# Fitting an antibody to a helical face of LCA_0622

How can a binder cover a surface where nonpolar side chains lie among glutamines and charged groups? Burying the former is usually favorable, while the latter need partners to replace the water they lose. This is the problem posed by a largely helical site on the UPF0342 protein LCA_0622 from Latilactobacillus sakei subsp. sakei.

Target sequence: MTVNIYDDANQMATNLQTLPQFLGLQNAFAALKKDDIAFTMFKKFQTQQMTLQQKQMQGEELTDDEIQEIQELAQKIGDIDAIKNLMEQERQLSQLMDELNQIISKPIADIYQG

Starting antibody Fv: VH: QVQLVQSGAEVKKPGASVKVSCKGSGYLFTQYNLHWVRQAPGQRLEWIGEIDPEDGETKYNQKFKGRVTLTVDISASTAYMELSSLRSEDTAVYYCARDNPWLPFGALDIWGQGTLVTVSS VL: DVVMTQSPLSLPVTPGEPASISCRSSQSRGKKKKVILPNWYLQKPGQSPQLLIYGASFRDSGVPDRFSGSGSGTDFTLKISRVEAEDVGVYYCMQDLQLPFTFGQGTKVEIK

Modelled complex:
Amino acid sequence: MTVNIYDDANQMATNLQTLPQFLGLQNAFAALKKDDIAFTMFKKFQTQQMTLQQKQMQGEELTDDEIQEIQELAQKIGDIDAIKNLMEQERQLSQLMDELNQIISKPIADIYQG
Amino acid sequence: QVQLVQSGAEVKKPGASVKVSCKGSGYLFTQYNLHWVRQAPGQRLEWIGEIDPEDGETKYNQKFKGRVTLTVDISASTAYMELSSLRSEDTAVYYCARDNPWLPFGALDIWGQGTLVTVSS
Amino acid sequence: DVVMTQSPLSLPVTPGEPASISCRSSQSRGKKKKVILPNWYLQKPGQSPQLLIYGASFRDSGVPDRFSGSGSGTDFTLKISRVEAEDVGVYYCMQDLQLPFTFGQGTKVEIK
């Protein structure tokens, strides 16, 4: 069988865009972007979360301002429905992607099982 | 369906060892750290340690260092916790739990059903 | 070790009424401060713990809106706006940003 695997991958990407998980994320992000203040806070939280986690993994000290700011951001965005919905949709899509990766990876894993 | 299934209850004598297994299914096993937590009767939850299945790196609660060993068998999607030199105070329900790194700052989002380990003379 | 202290340890509630559980983290004086964004878990009778709140204030998937987490500094709160019968169990806060990870004593919520 002559197969172009990239055609199959492109078809999967097309089909993905019809799923509730994808449409839910798309709608949630569009709704969040309409609230500039909430969107800015969300992006800042993501950036600071990544920076602080990296610093803590490396044993670096956090300043009092950094600690206070991330705690205040977490409190503020945790109360915003648009952000909560976006995070829920991201989680649901991530679960779908894990399931797809398991399907794709199983034949490879089976080689090593004999 | 993401789940963690643990081995069955164990009864041990003081001084023995116990090895509890935790099999993950429904997700990419190597992408999530696994934690072990215990709960003695009527007591709070107590963190034992964690293991990264991708490279086998472990972190232990110093309280248990020297008595606990965490390992994984990636081909079986199974983690193991071995606790040695058992004492009656080690009687507890032992849980494995998956740490979801996609949640900000991580969280234990999926827990096994627990394994009762009873240490008695 | 960071000590997580919960209050109250026992909380009898009337169905439909609000409930509030506090959790306070200890940090050694003279030690450099670390960020604490606790997770909250519910252990229903006879069950494994289940995640309710992560990162101090974010609800896990499927957790009802009546649950909310808040707080800053070292003082954190889990609120249930209207307690229902299925909410009974022991609630634990947990910090997982400094080794060893530690849990609070638990707060037993029960219907009176």
């Amino acid at each position: 069988m002559t197969v172009n695997i990239y055609d199959d991958a492109n078809q999967m990407a097309t089909n993905l865009q019809t799923l509730p998980q994808f449409l839910g994320l798309q709608n949630a992000f569009a709704a969040l972007k309409k609230d500039d203040i909430a969107f800015t806070m969300f992006k800042k939280f993501q950036t600071q979360q990544m920076t602080l986690q990296q610093k803590q993994m490396q044993g670096e000290e956090l300043t009092d301002d950094e600690i206070q700011e991330i705690q205040e951001l977490a409190q503020k965005i945790g109360d915003i429905d648009a952000i909560k919905n976006l995070m829920e949709q991201e989680r649901q899509l991530s679960q779908l992607m894990d399931e797809l990766n398991q399907i794709i990876s199983k034949p490879i894993a089976d080689i090593y099982q004999g | 369906q993401v789940q963690l299934v643990q081995s069955g209850a164990e009864v041990k004598k003081p001084g023995a060892s116990v090895k509890v297994s935790c099999k993950g299914s429904g997700y990419l096993f190597t992408q999530y750290n696994l934690h072990w937590v215990r709960q003695a009767p009527g007591q709070r939850l107590e963190w034992i340690g964690e293991i990264d299945p991708e490279d086998g790196e472990t972190k232990y609660n110093q309280k248990f260092k020297g008595r606990v060993t965490l390992t994984v068998d990636i081909s079986a999607s199974t983690a193991y916790m071995e606790l040695s030199s058992l004492r009656s105070e080690d009687t507890a329900v032992y849980y494995c739990a998956r740490d979801n790194p996609w949640l900000p700052f991580g969280a234990l989002d999926i827990w096994g059903q627990g394994t009762l380990v009873t240490v008695s003379s | 070790d960071v000590v997580m202290t919960q209050s109250p340890l026992s909380l009898p509630v009337t169905p439909g009424e609000p409930a509030s559980i506090s959790c306070r983290s200890s940090q050694s004086r003279g030690k450099k401060k670390k960020v604490i964004l606790p997770n909250w878990y519910l252990q229903k009778p006879g069950q494994s713990p289940q995640l309710l709140i992560y990162g101090a204030s974010f609800r896990d998937s499927g957790v009802p809106d009546r649950f909310s987490g808040s707080g800053s500094g070292t003082d954190f709160t889990l609120k249930i706006s209207r307690v229902e019968a299925e909410d009974v169990g022991v609630y634990y806060c947990m910090q997982d940003l400094q080794l060893p990870f530690t849990f609070g004593q638990g707060t037993k919520v029960e219907i009176k």

All structures and binding changes here are computed, not measured. HC and LC mark the binder's heavy and light chains, and residues without a chain label belong to the target. Numbering runs sequentially along each chain. Each variant is made from and compared with the baseline, the best design so far.

## 1. HC L28Y

HC L28, in CDR-H1, rests against N101. Tyrosine leaves predicted binding about the same and is not kept. It reaches D98, N101 and Q102 and hydrogen-bonds to S105, but the backbone hydrogen bond from HC Y27 to Q102 disappears. Gains and losses may cancel.

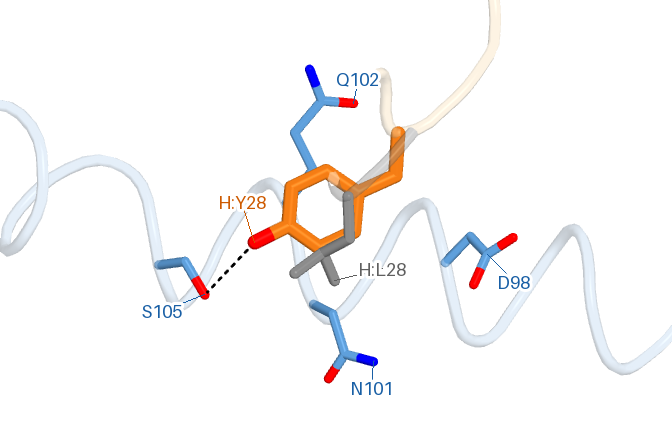
HC L28Y, with the old side chain gray, the new one orange, and target residues D98, N101, Q102 and S105 blue. Each close-up shows one of several predicted models, with close polar atoms joined by dashes; the discussion ignores those that don't recur across predictions.

## 2. LC I36S

LC I36, in CDR-L1, hydrogen-bonds to Q71 through its backbone. Serine is predicted to impair binding, so isoleucine stays. No reliable pose emerges. Since serine has the same backbone groups, the larger side chain may be what holds the loop in position.

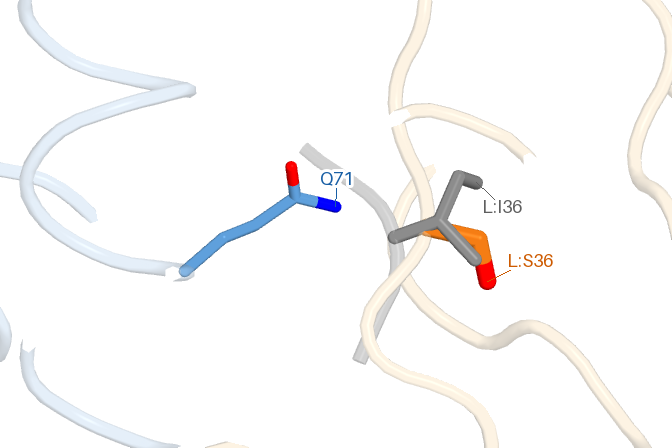
LC I36S beside target Q71.

## 3. HC Y32H

In CDR-H1, HC Y32 forms a hydrogen bond with D98. Histidine is computed to be unfavorable in this baseline and is set aside. The variant cannot be placed with confidence, so there are no contacts to explain the result.

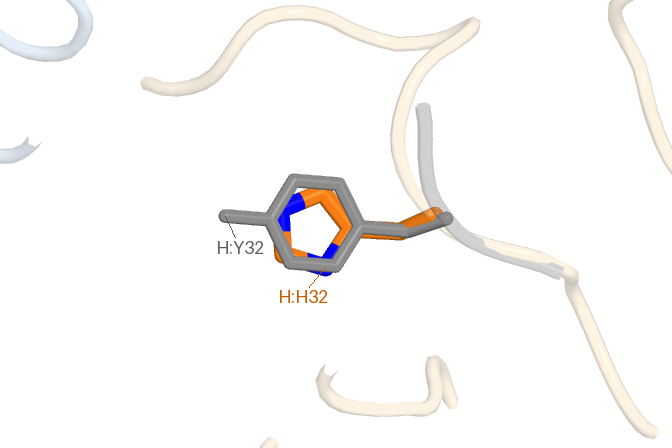
HC Y32H, with the old binder laid onto the new pose and no target residue near enough to draw.

## 4. LC D60K

LC D60, in CDR-L2, makes a salt bridge with R91. The lysine variant is predicted to bind more weakly and is dropped. Its pose is uncertain, but repulsion is a likely cause, since a positive charge replaces the arginine's negative partner.

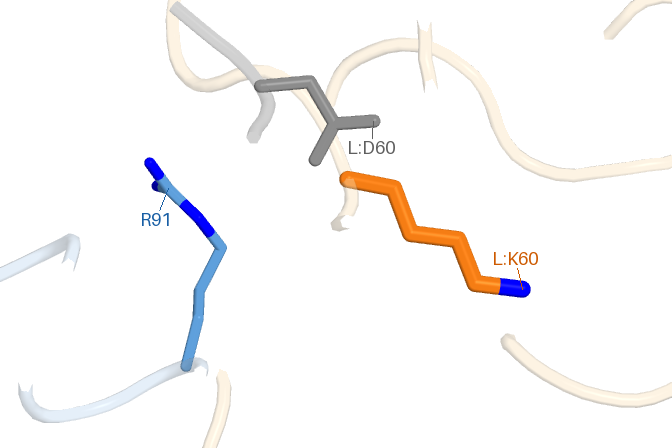
LC D60K beside target R91.

## 5. HC F105Y

The ring of HC F105, in CDR-H3, lies against F45, Q49, Q53 and I70. Adding a hydroxyl is computed to be roughly neutral, and the baseline stands. Tyrosine touches F45, Q49, L52 and A74 and hydrogen-bonds to Q49. Losses elsewhere, including the salt bridge from LC D60 to R91, may offset that bond.

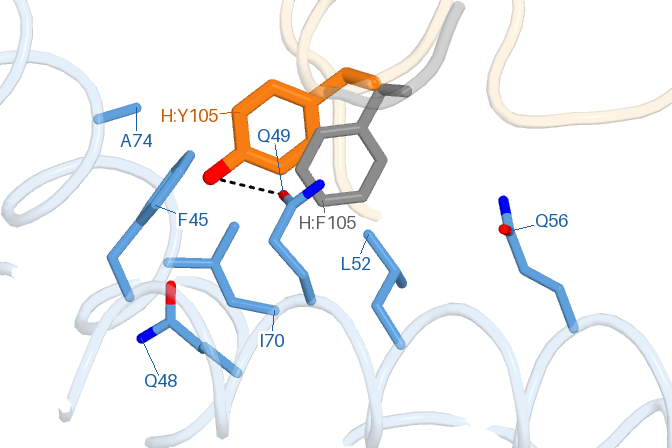
HC F105Y among target F45, Q48, Q49, L52, Q56, I70 and A74.

## 6. HC L103Q

HC L103, also in CDR-H3, leans on R91. Glutamine is predicted to diminish binding and is not adopted. No dependable pose results. Arginine offers a hydrocarbon stem as well as a charge, and a nonpolar neighbor probably suits that stem better than an amide does.

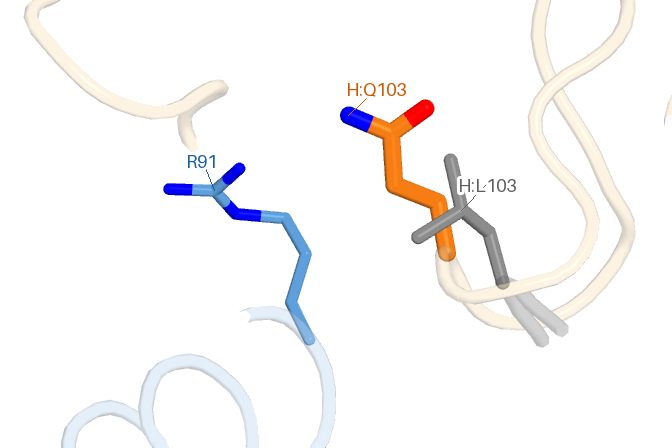
HC L103Q beside target R91.

## 7. LC K32H

LC K32, in CDR-L1, contacts E61 in a target loop. With histidine, predicted binding hardly changes, so lysine remains. Histidine only grazes E61, while LC K33 takes up contacts with E61 and L62, perhaps compensating for its neighbor.

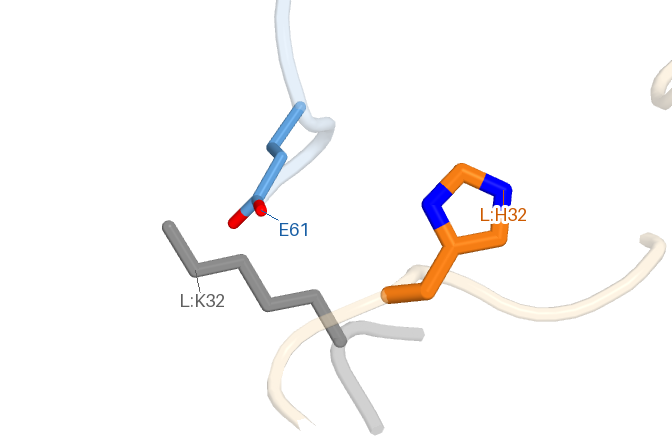
LC K32H beside target E61.

## 8. LC K32Y + K34L + R59E + D60Y

In CDR-L1, LC K32 touches E61 and LC K34 brushes I67. In CDR-L2, LC R59 sits near the like-charged K84, and LC D60 pairs with R91. Together the substitutions are predicted to impair binding severely, and none is kept. There is no trustworthy pose. Removing the acid opposite R91 may contribute, but the effects cannot be separated.

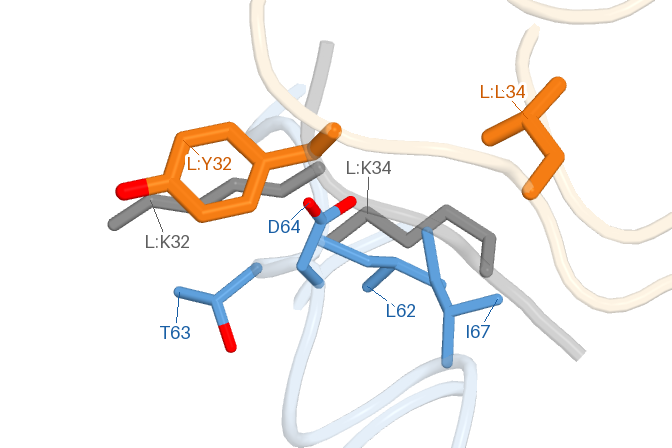
LC K32Y + K34L near target L62, T63, D64 and I67, with the old binder laid onto the new pose.

## 9. HC P101D + W102F + L103I + P104L

Along CDR-H3, HC P101 has no steady partner, HC W102 skims S94, HC L103 meets R91, and HC P104 touches F45 and M87. Replacing all four leaves predicted binding about level, and the baseline holds.

The pose changes, however. HC F102 contacts R91 and S94, HC I103 meets F42 and E90, and HC L104 lies among F42, F45, I83 and M87. HC D101 finds no stable partner. The variant seems to trade one arrangement for a comparable one.

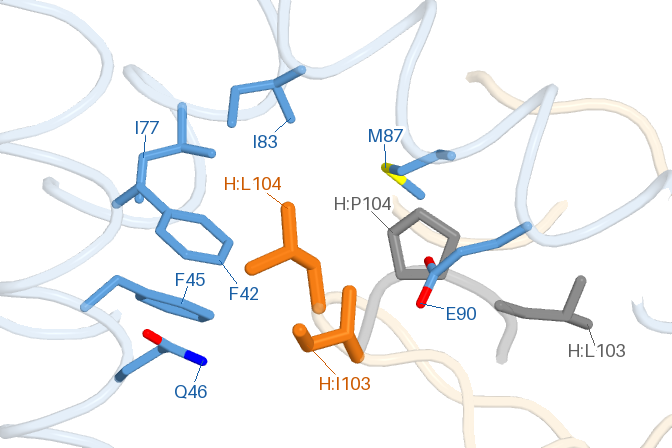
HC L103I + P104L with target F42, F45, Q46, I77, I83, M87 and E90, the old binder laid onto the new pose.

## 10. LC K33R

LC K33, in CDR-L1, lies against D64. Arginine is computed to be probably unfavorable and is not carried forward. The pose is unresolved. Charge is conserved, so any penalty might reflect the bulkier guanidinium group.

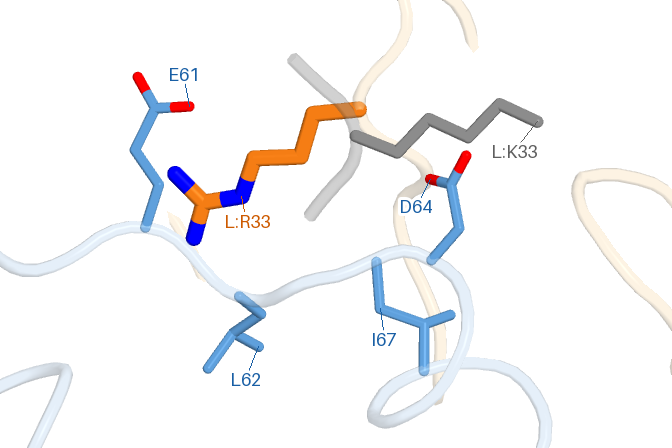
LC K33R near target E61, L62, D64 and I67.

## 11. HC Q31N

HC Q31, in CDR-H1, makes no persistent target contact. Shortening it to asparagine is predicted to diminish binding, so glutamine stays. No convincing pose is found, and the contacts offer no explanation.

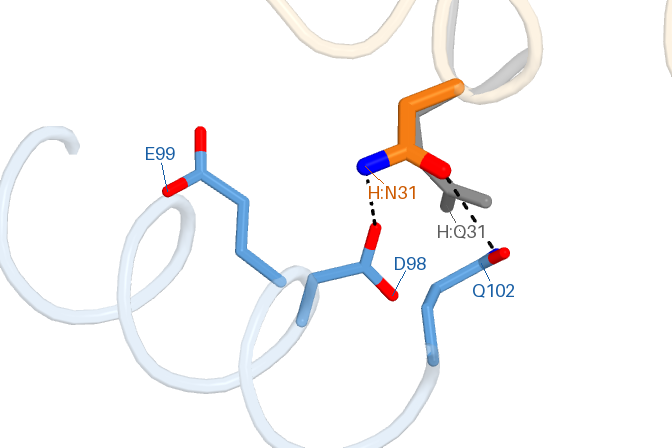
HC Q31N near target D98, E99 and Q102, with the old binder laid onto the new pose.

## 12. HC W102L

Despite its size, HC W102 in CDR-H3 only brushes S94. Leucine is predicted to boost binding, and this variant becomes the baseline. It touches S94 just as lightly, and some packing elsewhere is lost, so contacts do not explain the gain. Perhaps the loop accommodates a smaller side chain more easily.

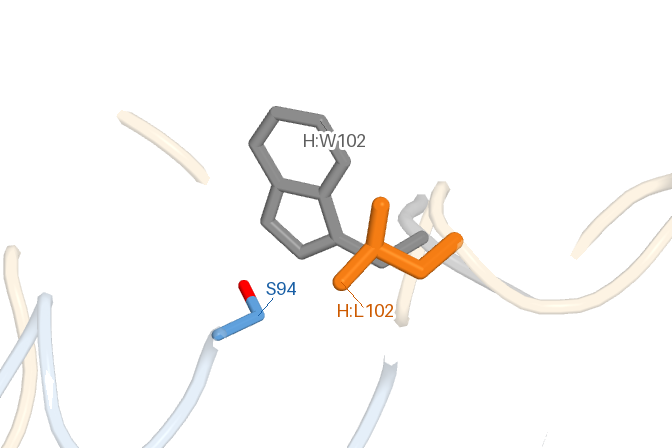
HC W102L beside target S94.

## 13. HC L103I + HC P104L + LC S57Y + LC D96N

In CDR-H3, HC L103 contacts R91, and HC P104 contacts F45, Q49 and M87. LC S57, in CDR-L2, hydrogen-bonds to the backbone of A74, while LC D96, in CDR-L3, grazes Q56. The modelled interface improves, and all four substitutions enter the baseline.

HC I103 stays on R91, and HC L104 touches F45 while its backbone bonds to Q49. LC Y57 covers A74 and Q75, and LC N96 has no steady contact here. Better nonpolar packing is a plausible reason, though no single substitution can take the credit.

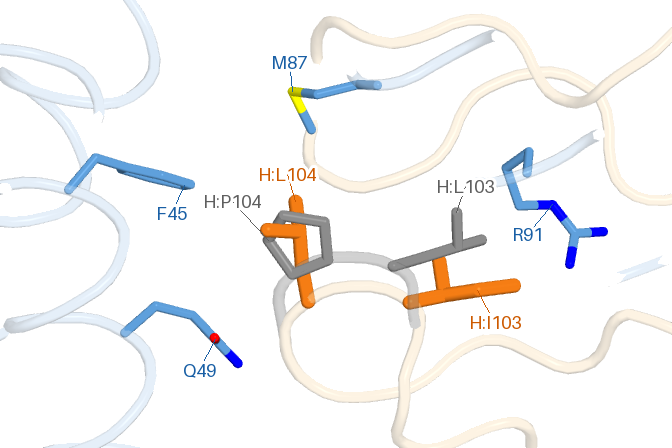
HC L103I + P104L with target F45, Q49, M87 and R91.

## 14. HC Y32H

HC Y32 still hydrogen-bonds to D98 in the current baseline. This time the histidine variant is predicted to bind more tightly, and it becomes the baseline. Histidine preserves the bond to D98, while LC V35 gains contact with Q68 and LC Y54 with M87.

The same substitution is unfavorable in variant 3, so its effect depends on context. The intervening changes may seat the binder so that a shorter side chain fits.

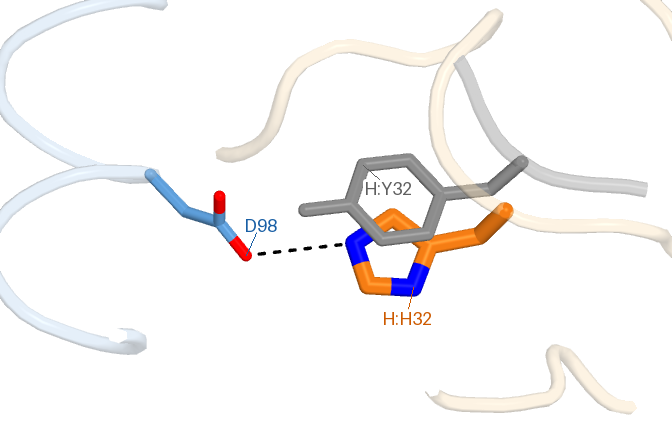
HC Y32H beside target D98.

## 15. LC K34V

LC K34, in CDR-L1, now forms a salt bridge with D64. With valine the modelled interface deteriorates, and lysine is retained. Valine makes no lasting target contact. Being short and uncharged, it cannot replace the ion pair, which likely accounts for the loss.

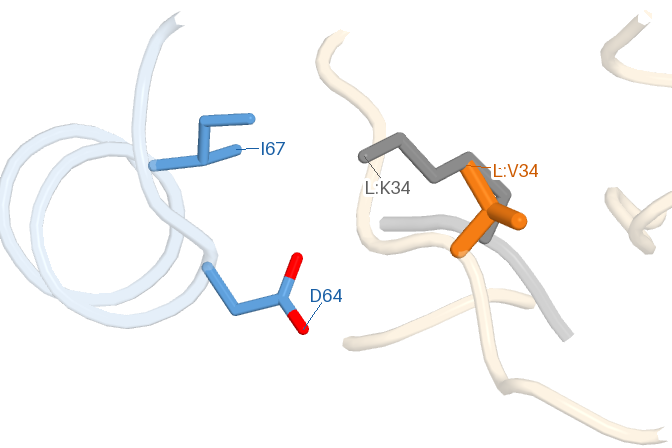
LC K34V near target D64 and I67.

## 16. LC Y57F

LC Y57, in CDR-L2, lies across A74 and Q75. Removing its hydroxyl has little predicted effect on binding, and tyrosine stays. Phenylalanine covers the same residues, suggesting that the ring supplies the contact and the hydroxyl is dispensable.

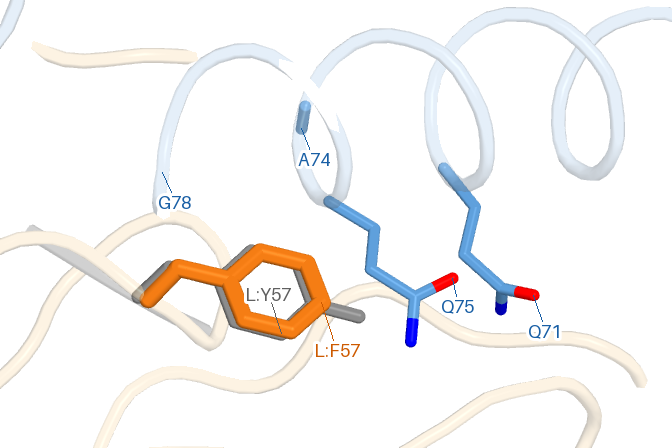
LC Y57F with target Q71, A74, Q75 and G78.

## 17. LC L37F

LC L37, in CDR-L1, sits against Q71. Phenylalanine is computed to be strongly unfavorable and is discarded. The ring reaches I70 as well as Q71, but HC H32 loses its bond to D98 and HC F105 leaves L52. Extra bulk here may shift the binder enough to disturb distant contacts.

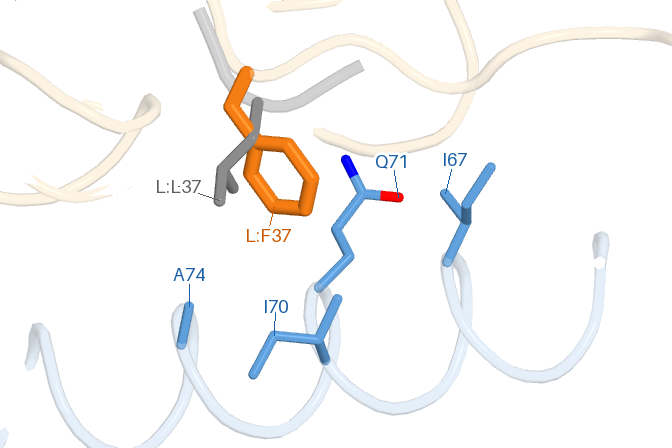
LC L37F with target I67, I70, Q71 and A74.

## 18. HC L104N

HC L104, in CDR-H3, rests on F45 and Q49. Asparagine is predicted to impair binding, so leucine remains. The new side chain keeps Q49 but loses F45. Proline and leucine both touch that aromatic ring, which suggests that the position needs nonpolar surface.

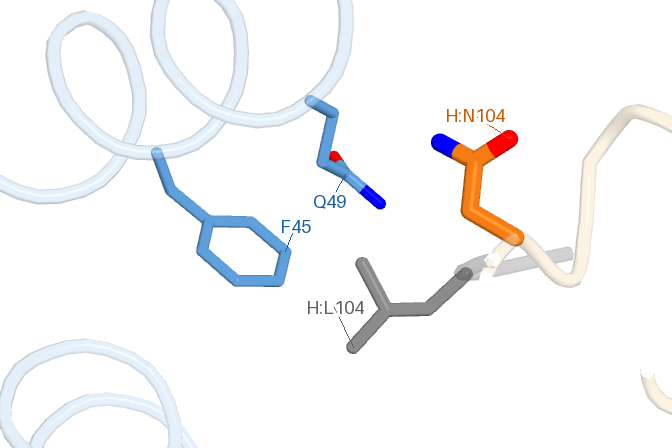
HC L104N with target F45 and Q49.

## The resulting design

The best design is variant 14, which carries HC Y32H + W102L + L103I + P104L and LC S57Y + D96N. It is predicted to bind far more tightly than the starting Fv, although confidence in its modelled interface is only moderate.

Final sequence: VH: QVQLVQSGAEVKKPGASVKVSCKGSGYLFTQHNLHWVRQAPGQRLEWIGEIDPEDGETKYNQKFKGRVTLTVDISASTAYMELSSLRSEDTAVYYCARDNPLILFGALDIWGQGTLVTVSS VL: DVVMTQSPLSLPVTPGEPASISCRSSQSRGKKKKVILPNWYLQKPGQSPQLLIYGAYFRDSGVPDRFSGSGSGTDFTLKISRVEAEDVGVYYCMQNLQLPFTFGQGTKVEIK

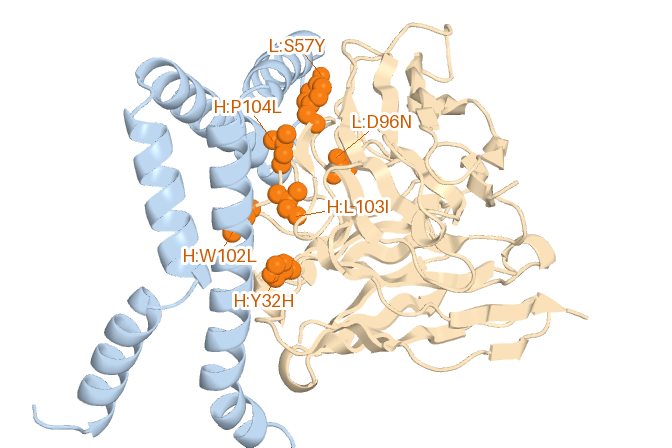
The whole final complex, with the target pale blue, the binder pale orange, and side chains that differ from the start as orange spheres.

## What this target wants from a binder

The predictions favor a largely nonpolar CDR-H3 tip: leucine over tryptophan at HC 102, aliphatic side chains at HC 103 against R91 and HC 104 against F45, and an aromatic ring at HC 105 near L52. CDR-L2 adds aromatic packing, with LC Y54 on M87 and R91, either tyrosine or phenylalanine at LC 57 over A74 and Q75, and LC F58 spanning A74, I77 and M87. Near Q71, the predictions favor keeping LC I36 and LC L37.

Around this packing, they favor matched polar partners: an acid at LC 60 for R91, a lysine at LC 34 for D64, and a hydrogen-bond donor at HC 32 for D98. Histidine is preferred there only once the other retained substitutions are present.

The changes to avoid are amides at HC 103 or HC 104, a positive charge facing R91, loss of the charge facing D64, serine at LC 36 and a bulky ring at LC 37. Even a conservative change such as HC Q31N can carry a predicted cost, and added contacts at one position need not improve predicted binding when others are lost elsewhere.